Client: How can a small helical binder hold on to a site that mixes acidic loops with arginines and offers only scattered nonpolar surfaces? The target is a Sarcocystidae protein annotated as related to novel protein Zgc:66430, possibly just one domain of it.

Its sequence is: MKRQQPDRNNSEAACQKQRRLEENPDVKGTGCCCSSEEAAALLQPHMQDLDGIQAELQKLEEECAKQQMVVQKEFDEKKKPVLVKRQEIIDKIPGFWCRCLRNHPQLAYLVEEDIPVLEHLKRIDLDDNIDEHGSYKIKFTFDEGAKAYMEPLVLEKHVQFHNDPCSEEVVSVTEITWKEGKSPVAAAEAKRAGDAEDDIDVVSFFEWFTKKPSEAAARLEVGEIIRREIWHAPVPYFLDEVADIDEDDDEELSDDEDEEDGSENANEGDGDEDDEGDE

The starting 67-residue minibinder is: SRRARKRLLLRYLNFSYDLKQIMKRALYDYLKGRGFSQAETKAAVRALEDFFLDINNYVGREIKRMP

Predicted structure:
Amino acid sequence: MKRQQPDRNNSEAACQKQRRLEENPDVKGTGCCCSSEEAAALLQPHMQDLDGIQAELQKLEEECAKQQMVVQKEFDEKKKPVLVKRQEIIDKIPGFWCRCLRNHPQLAYLVEEDIPVLEHLKRIDLDDNIDEHGSYKIKFTFDEGAKAYMEPLVLEKHVQFHNDPCSEEVVSVTEITWKEGKSPVAAAEAKRAGDAEDDIDVVSFFEWFTKKPSEAAARLEVGEIIRREIWHAPVPYFLDEVADIDEDDDEELSDDEDEEDGSENANEGDGDEDDEGDE
Amino acid sequence: SRRARKRLLLRYLNFSYDLKQIMKRALYDYLKGRGFSQAETKAAVRALEDFFLDINNYVGREIKRMP
Repeated sequence: MKRQQPDRNNSEAACQKQRRLEENPDVKGTGCCCSSEEAAALLQPHMQDLDGIQAELQKLEEECAKQQMVVQKEFDEKKKPVLVKRQEIIDKIPGFWCRCLRNHPQLAYLVEEDIPVLEHLKRIDLDDNIDEHGSYKIKFTFDEGAKAYMEPLVLEKHVQFHNDPCSEEVVSVTEITWKEGKSPVAAAEAKRAGDAEDDIDVVSFFEWFTKKPSEAAARLEVGEIIRREIWHAPVPYFLDEVADIDEDDDEELSDDEDEEDGSENANEGDGDEDDEGDE
Repeated sequence: SRRARKRLLLRYLNFSYDLKQIMKRALYDYLKGRGFSQAETKAAVRALEDFFLDINNYVGREIKRMP
């Protein structure tokens, strides 16, 4: 809880040290310089009072946190009509949310069978921080073309947190009915069940819409990715411009053809000059 | 091989999820045992979640750069 700055206390105020020596000569040493056992004895007559003071401070911290939450909720309500306007504009851009999701670094590696369905994702609605625990609801609305793949066309999930923020509960989630042969969830499961080792970690985006995801699908933190990152500023994700701030001033430079082994870089990567013989 | 490395990084993302859940529990229990308020403890766990999200984004971008 605190900063390290300031005065640390050495801070234990030398003044207190001197006062204790003068007031309690029977105590061996002063609070600053005495043993830990002697320090505990000096403290013991005051522990109940100090514990009470600590409880008062903690109560004020909790009250401050409650007021911060009230302010946050008030402005979340004010944002809602602005976000409605945003969605009206997004409605005019085909595949907007699909592209945002595909460009997110943790979601770019889902099964390819997700894409034909996600292209029909028209609208995302987020109801974030609906209680003091940070619970949320997300609704995905698909256009009519998604009927070729699934019903219903509106998928909802309600994730509840509790006083213990390490526990979460899926209160409700829409059950998806897939058309025969069209399920990306089934495609991912089939790949995980097959013989190829590379496929053991394959998941579908739509596996997140379950009450109890498989171990592989548990890593799909779709709600957290949306509510913490994409929802607040989707355009950079649409443009695939979210941050390579880390340094790559020289990113374009690396296309410098100096990799002279006579090949280009990634595309053919000369490392490939060799005899691969692999895989 | 490059496919094997890419697979390992994807499995790291799965492993990091489990690690994050363990660390969230440990952090929560530690702070509650030290008398921090519920609000302070929740904020710290949230910050840990944000940190893992940032790390995992970094890993995801690294995988994206692999040929």

Consultant: Its two helices have to match charges locally while resting against whatever rings and aliphatic stretches are exposed. Every structure and every effect on binding here is computed, not measured.

Client: In the first trial, is the binder likely to gain or lose affinity with Val45 to Phe?

Consultant: It is predicted to lose affinity, so the starting design remains the incumbent, our best so far. Val45, on helix 2, rests against the target's Pro165. Phe keeps that contact, but the binder shifts, with its Lys42 leaving target Pro165 and its Lys24 leaving target Cys166. The ring is probably too bulky here.

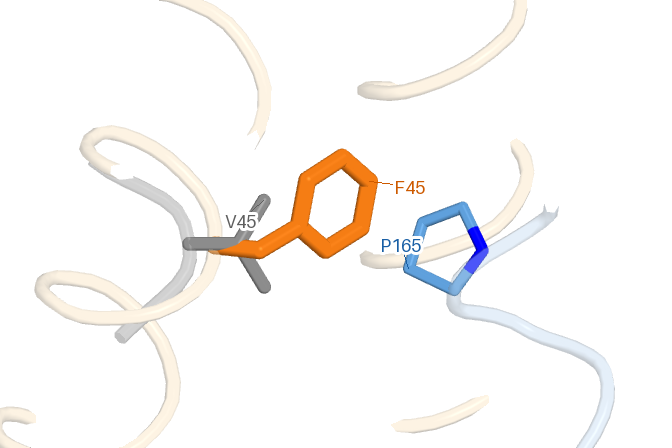
Val45 to Phe beside target Pro165, with the old side chain gray, the new one orange and target residues blue. Here and below, any dashes link polar atoms that lie close in one sampled model; the text follows the consensus of the predictions, so the two can differ.

Client: Does Tyr28 to Trp, with Arg46 to Lys, favour binding or disfavour it?

Consultant: Neither, the predictions suggest, and both are dropped. On helix 1, Trp28 still lies against target Pro165 but exchanges Cys166 for Asn163. On helix 2, Lys46 is clear of target Arg227, yet it loses the packing against Arg228 while leaving a positive charge beside it.

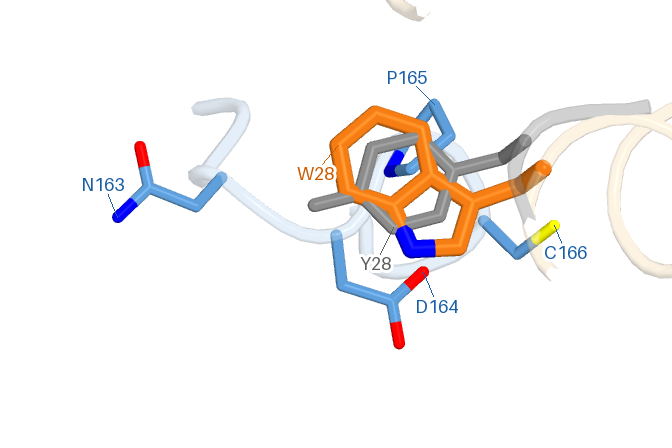
Tyr28 to Trp, with target Asn163, Asp164, Pro165 and Cys166.

Client: What's the verdict on Gly35 to Gln?

Consultant: Favourable: predicted binding improves, and this becomes the incumbent. Gly35, in the loop between the helices, has no lasting contact, whereas Gln35 makes a backbone hydrogen bond to target Gln58. The binder resettles, bringing its Leu9, Leu10 and Leu13 against target Tyr109, Asp201 and Gln106, respectively. Replacing a flexible glycine may steady the loop and so position the helices.

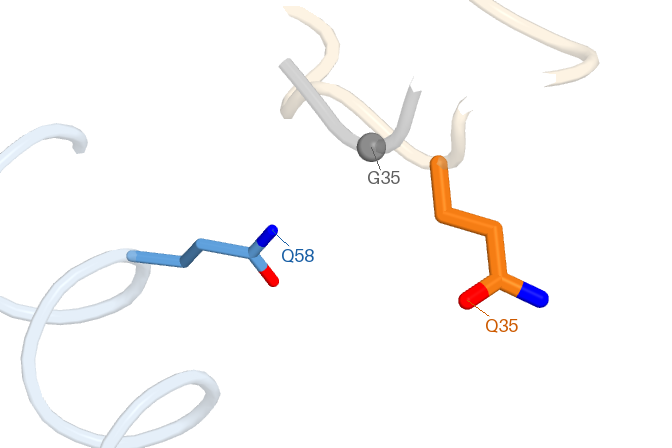
Gly35 to Gln, with target Gln58.

Client: How does Lys42 to Asn affect recognition of the target?

Consultant: Predicted recognition looks essentially the same, so Lys42 stays. This helix 2 position gives up a hydrogen bond to target His133 for one to the backbone of neighbouring Glu132, apparently an even trade.

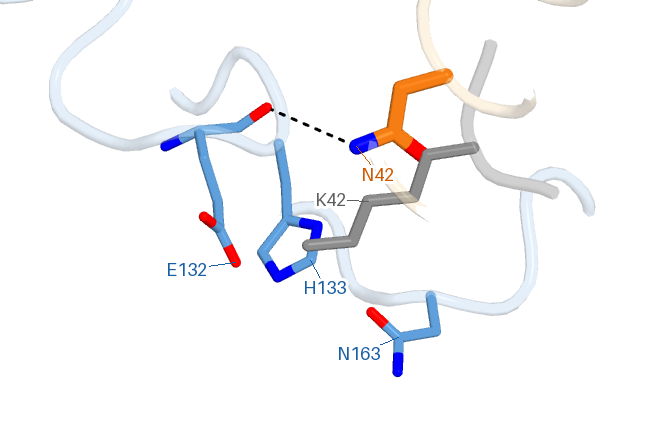
Lys42 to Asn, with target Glu132, His133 and Asn163.

Client: What would you anticipate from Asp18 to Trp?

Consultant: Essentially no change in predicted binding, and it isn't kept. Asp18, on helix 1, forms a salt bridge with target Arg219, while Trp leans on Ala218 instead. As the binder moves, its Arg7 pairs with target Glu197, but its Leu9, Leu13 and Gln35 lose contacts. The gains and losses seem to cancel.

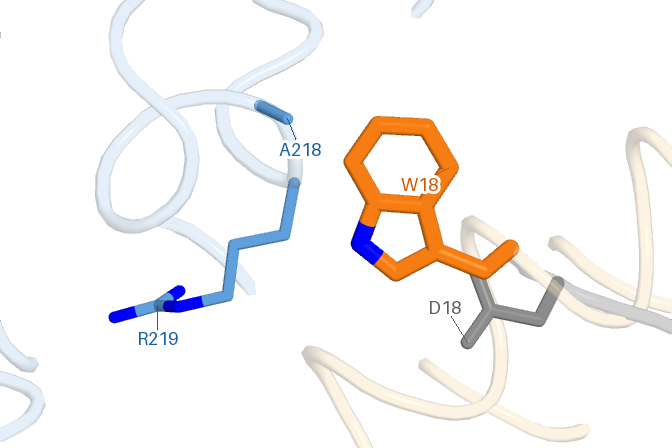
Asp18 to Trp, with target Ala218 and Arg219.

Client: Does Asn56 to Asp strengthen binding?

Consultant: Yes, it is predicted to, and Asp56 joins Gln35 in the incumbent. Both Asn and Asp sit against target Gln106 from helix 2, so the local contact doesn't explain the gain. The pose changes, however: binder Arg2 forms a salt bridge with target Glu112, and binder Arg5 packs against and hydrogen bonds to target Tyr109, while binder Arg3 lets go of target Asp198. The benefit may be indirect.

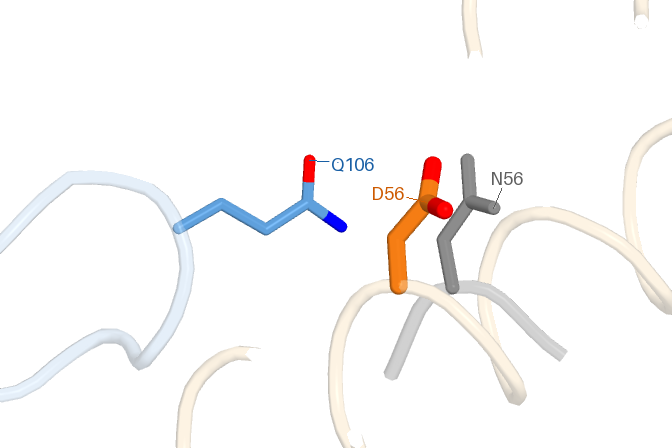
Asn56 to Asp, with target Gln106.

Client: Is Arg5 to Leu likely to gain or lose affinity?

Consultant: A loss is expected, so Arg5 stays. Near the start of helix 1, arginine offers target Tyr109 both a long chain and a hydrogen bond. The shorter, nonpolar leucine finds no steady partner, and in the shifted pose the binder's Arg2 and Lys6 lose contacts too. This end of the helix probably seats less well as a whole.

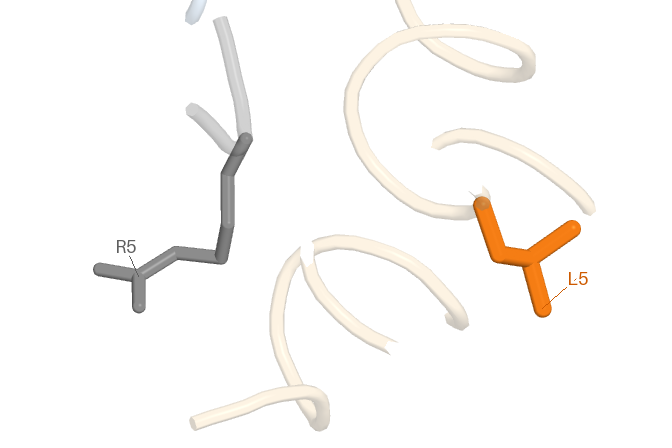
Arg5 to Leu, with the old binder laid onto the new pose and no target residue near enough to draw.

Client: Do Leu53 to Phe and Lys64 to Arg together favour binding or disfavour it?

Consultant: Neither, as modelled, and the incumbent stands. Both lie on helix 2. Phe53 keeps leucine's contacts with target Arg228 and Glu229 and adds Glu224 and Ile225. Where Lys64 only grazes target Tyr109, Arg64 reaches the target's Asn103 backbone, Asp240 and Val242. But the binder moves, and its Arg5, Gln35 and Glu49 each give something up, which may offset those additions.

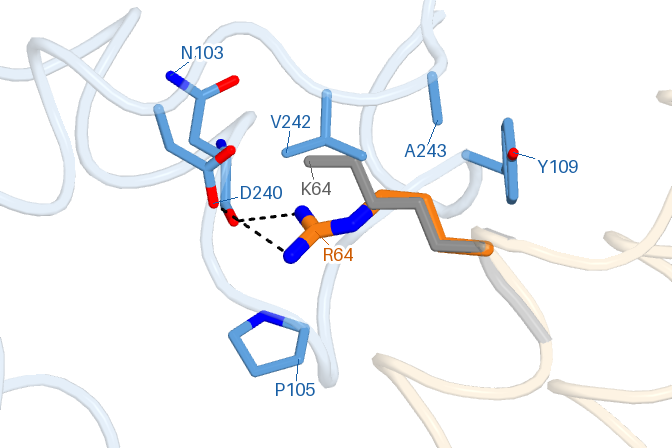
Lys64 to Arg, with the old binder laid onto the new pose, near target Asn103, Tyr109, Asp240 and Val242.

Client: What's the verdict on Arg11 to Gln with Gln35 to Tyr?

Consultant: Neutral. Predicted binding is unchanged, and neither is carried forward. Gln11, on helix 1, loses arginine's salt bridge to target Asp201. Tyr35 preserves the backbone hydrogen bond to target Gln58 and adds bonding and packing with Gln54. One mutation may compensate for the other, or both may matter little.

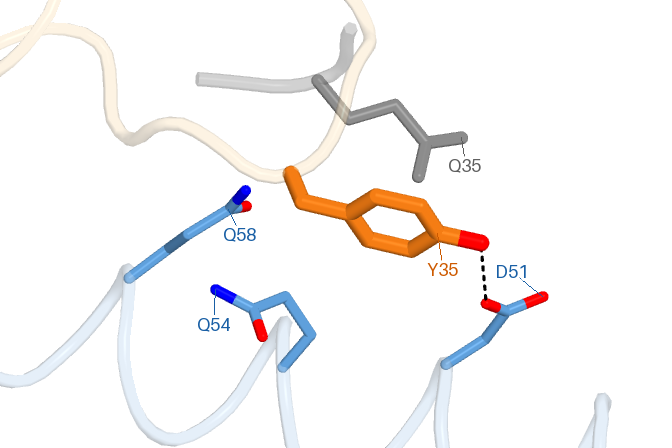
Gln35 to Tyr, with target Asp51, Gln54 and Gln58.

Client: What does Glu40 to Arg do for recognition?

Consultant: It looks much the same in the predictions, so Glu40 remains. On helix 2, glutamate sits near the like-charged target Glu61, and arginine turns that into a salt bridge. The contacts don't explain why this brings no gain, though charge pairs exposed to water often contribute little.

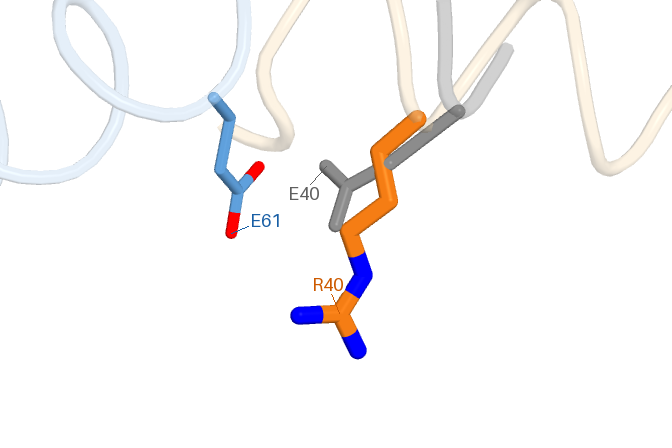
Glu40 to Arg, with target Glu61.

Client: What would you expect from Arg2 to Met with Lys6 to Pro?

Consultant: Essentially no change in computed binding, and the incumbent holds. At the start of helix 1, Met2 loses arginine's contacts with target Glu112 and Tyr109. Pro6 still touches that tyrosine but cannot donate lysine's hydrogen bond to its backbone. Meanwhile the binder's Leu10 and Leu13 settle onto target Leu220, and this nonpolar packing may make up the difference.

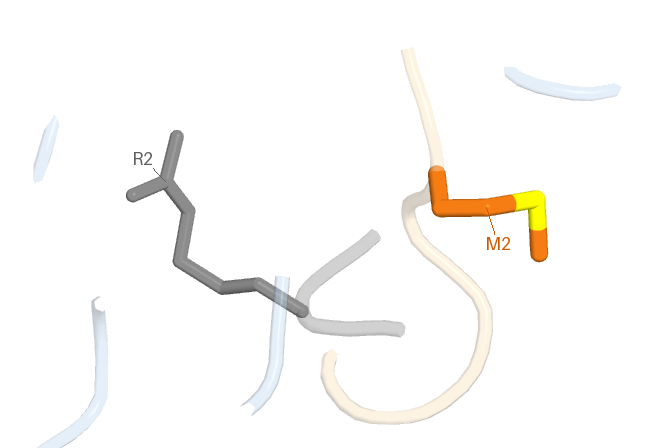
Arg2 to Met, with the old binder laid onto the new pose and no target residue within drawing range.

Client: Does Asp56 to Tyr, with Asn57 to Gln, strengthen binding?

Consultant: No, predicted binding gets weaker, and both are discarded. Tyr56 still meets target Gln106. Asn57, beside it on helix 2, rests on target Pro105 and hydrogen bonds to Gln106 and Glu229, whereas the longer Gln57 abandons them for target Tyr237. Losing that network is a plausible cause, but the trial doesn't separate the mutations.

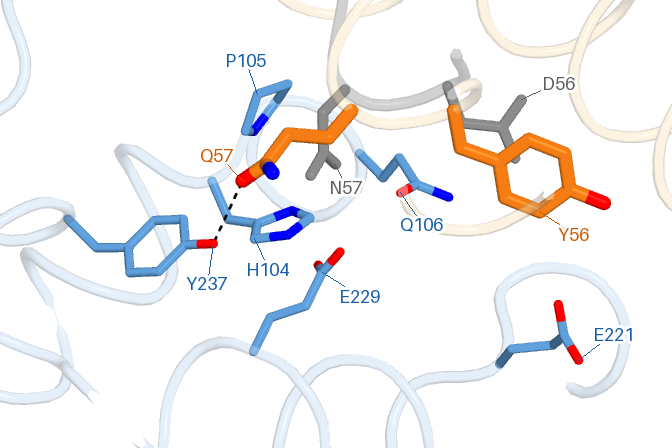
Asp56 to Tyr and Asn57 to Gln, with target residues including Pro105, Gln106, Glu229 and Tyr237.

Client: Is the Lys24 to Val variant likely to gain or lose affinity?

Consultant: It is predicted to lose affinity, so Lys24 stays. From helix 1, lysine lies along target Pro165 and hydrogen bonds to its backbone. Valine keeps only the packing, which suggests that this position benefits from a long side chain tipped with a donor.

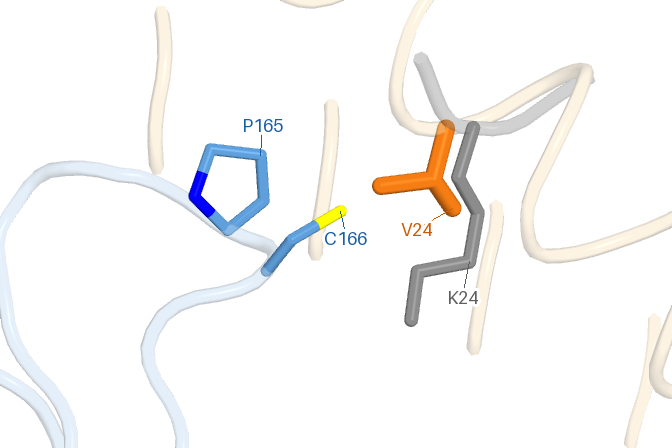
Lys24 to Val, with target Pro165 and Cys166.

Client: Does Leu9 to Phe, with Asn14 to Gln, favour binding or disfavour it?

Consultant: The predictions say it favours binding, and both helix 1 mutations enter the incumbent. Leu9 touches target Tyr109, while the broader Phe9 spans Tyr109 and Gln106. Gln14 lies against target Arg219, as Asn did. The binder repositions so that its Arg3 and Lys6 engage target Asp201, while its Arg11 loses its salt bridge there. Binder Arg5 also leaves target Tyr109, so that contact seems dispensable. The ring may drive this rearrangement, but neither mutation is tested alone.

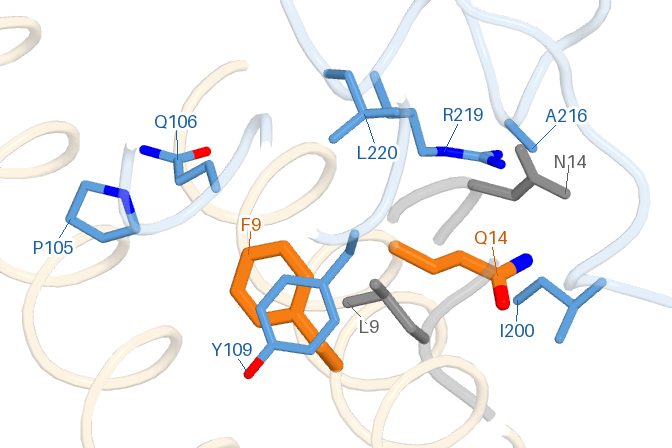
Leu9 to Phe and Asn14 to Gln, with target residues including Gln106, Tyr109, Arg219 and Leu220.

Client: What's the verdict on Phe9 to Leu with Gln35 to Gly?

Consultant: Very unfavourable, with far weaker predicted binding, so the incumbent stands. Neither restored residue has a steady contact: position 9 loses target Gln106 and Tyr109, and the loop loses target Gln54 and Gln58. The binder's Arg3 and Lys6 also release target Asp201. Loosening distant anchors together could explain the size of the drop, though their shares are unknown.

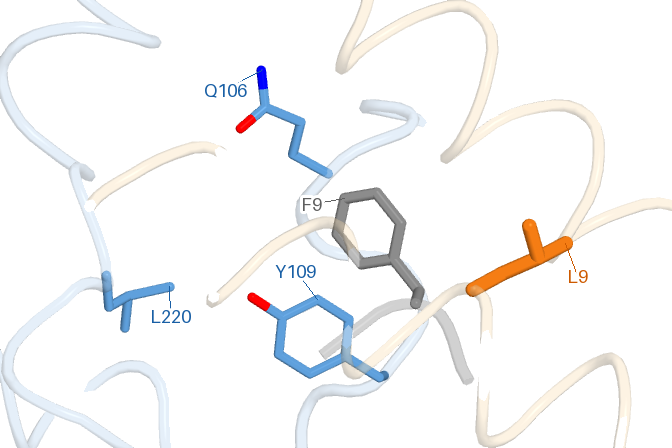
Phe9 to Leu, with target Gln106, Tyr109 and Leu220.

Client: How do Phe36 to Met and Leu53 to Phe affect recognition?

Consultant: Modelled recognition suffers, and neither is kept. In the loop, either residue 36 only brushes target Gln58. Phe53 adds target Ile225 to leucine's contacts, but binder Val45 leaves target Pro165, and binder Gly60 loses its backbone hydrogen bond to target Tyr109. Since Phe53 also appears in a neutral pair, the cause could be Met36 or the changed surroundings.

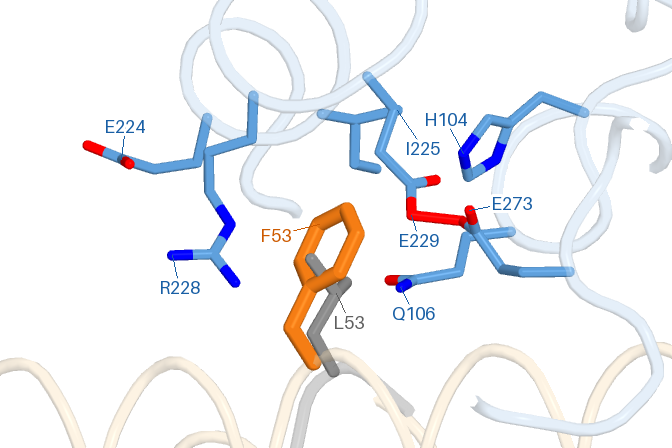
Leu53 to Phe, with target residues including Ile225, Arg228 and Glu229.

Client: Which design comes out best overall?

Consultant: The one combining Leu9 to Phe, Asn14 to Gln, Gly35 to Gln and Asn56 to Asp. It is predicted to bind far better than the start, with a confidently modelled interface.

Its sequence is: SRRARKRLFLRYLQFSYDLKQIMKRALYDYLKGRQFSQAETKAAVRALEDFFLDIDNYVGREIKRMP

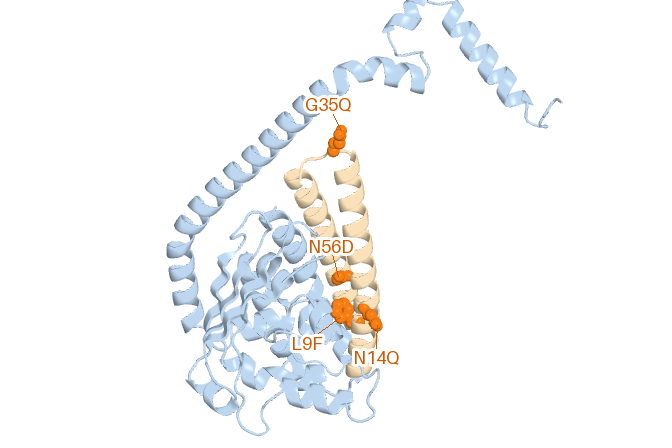
The final complex, with the target pale blue, the binder pale orange and side chains that differ from the start as orange spheres.

Client: So what does this target want from a binder?

Consultant: On helix 1, the predictions favour basic residues at 3, 6 and 7 around target Asp201, and leucines at 10 and 13 against target Leu220. They favour the combination of aromatic Phe9, across target Gln106 and Tyr109, with Gln14 by target Arg219. Around target Pro165, they prefer a long hydrogen bond donor at binder position 24 and a compact residue at 45. In the binder's loop, Gln at 35 does better than glycine, and Tyr seems tolerated.

On helix 2, the favoured design has acids at 49 and 50 facing target Arg228, Leu at 53, Asp at 56, and Asn at 57 linking target Gln106 and Glu229.

The predictions argue against Leu5, Val24 and Phe45 in the binder, and against the pairs Tyr56 with Gln57, Met36 with Phe53, and above all Leu9 with Gly35. A larger ring or an extra salt bridge often brings no predicted gain, so judge each mutation by how the whole binder sits afterwards.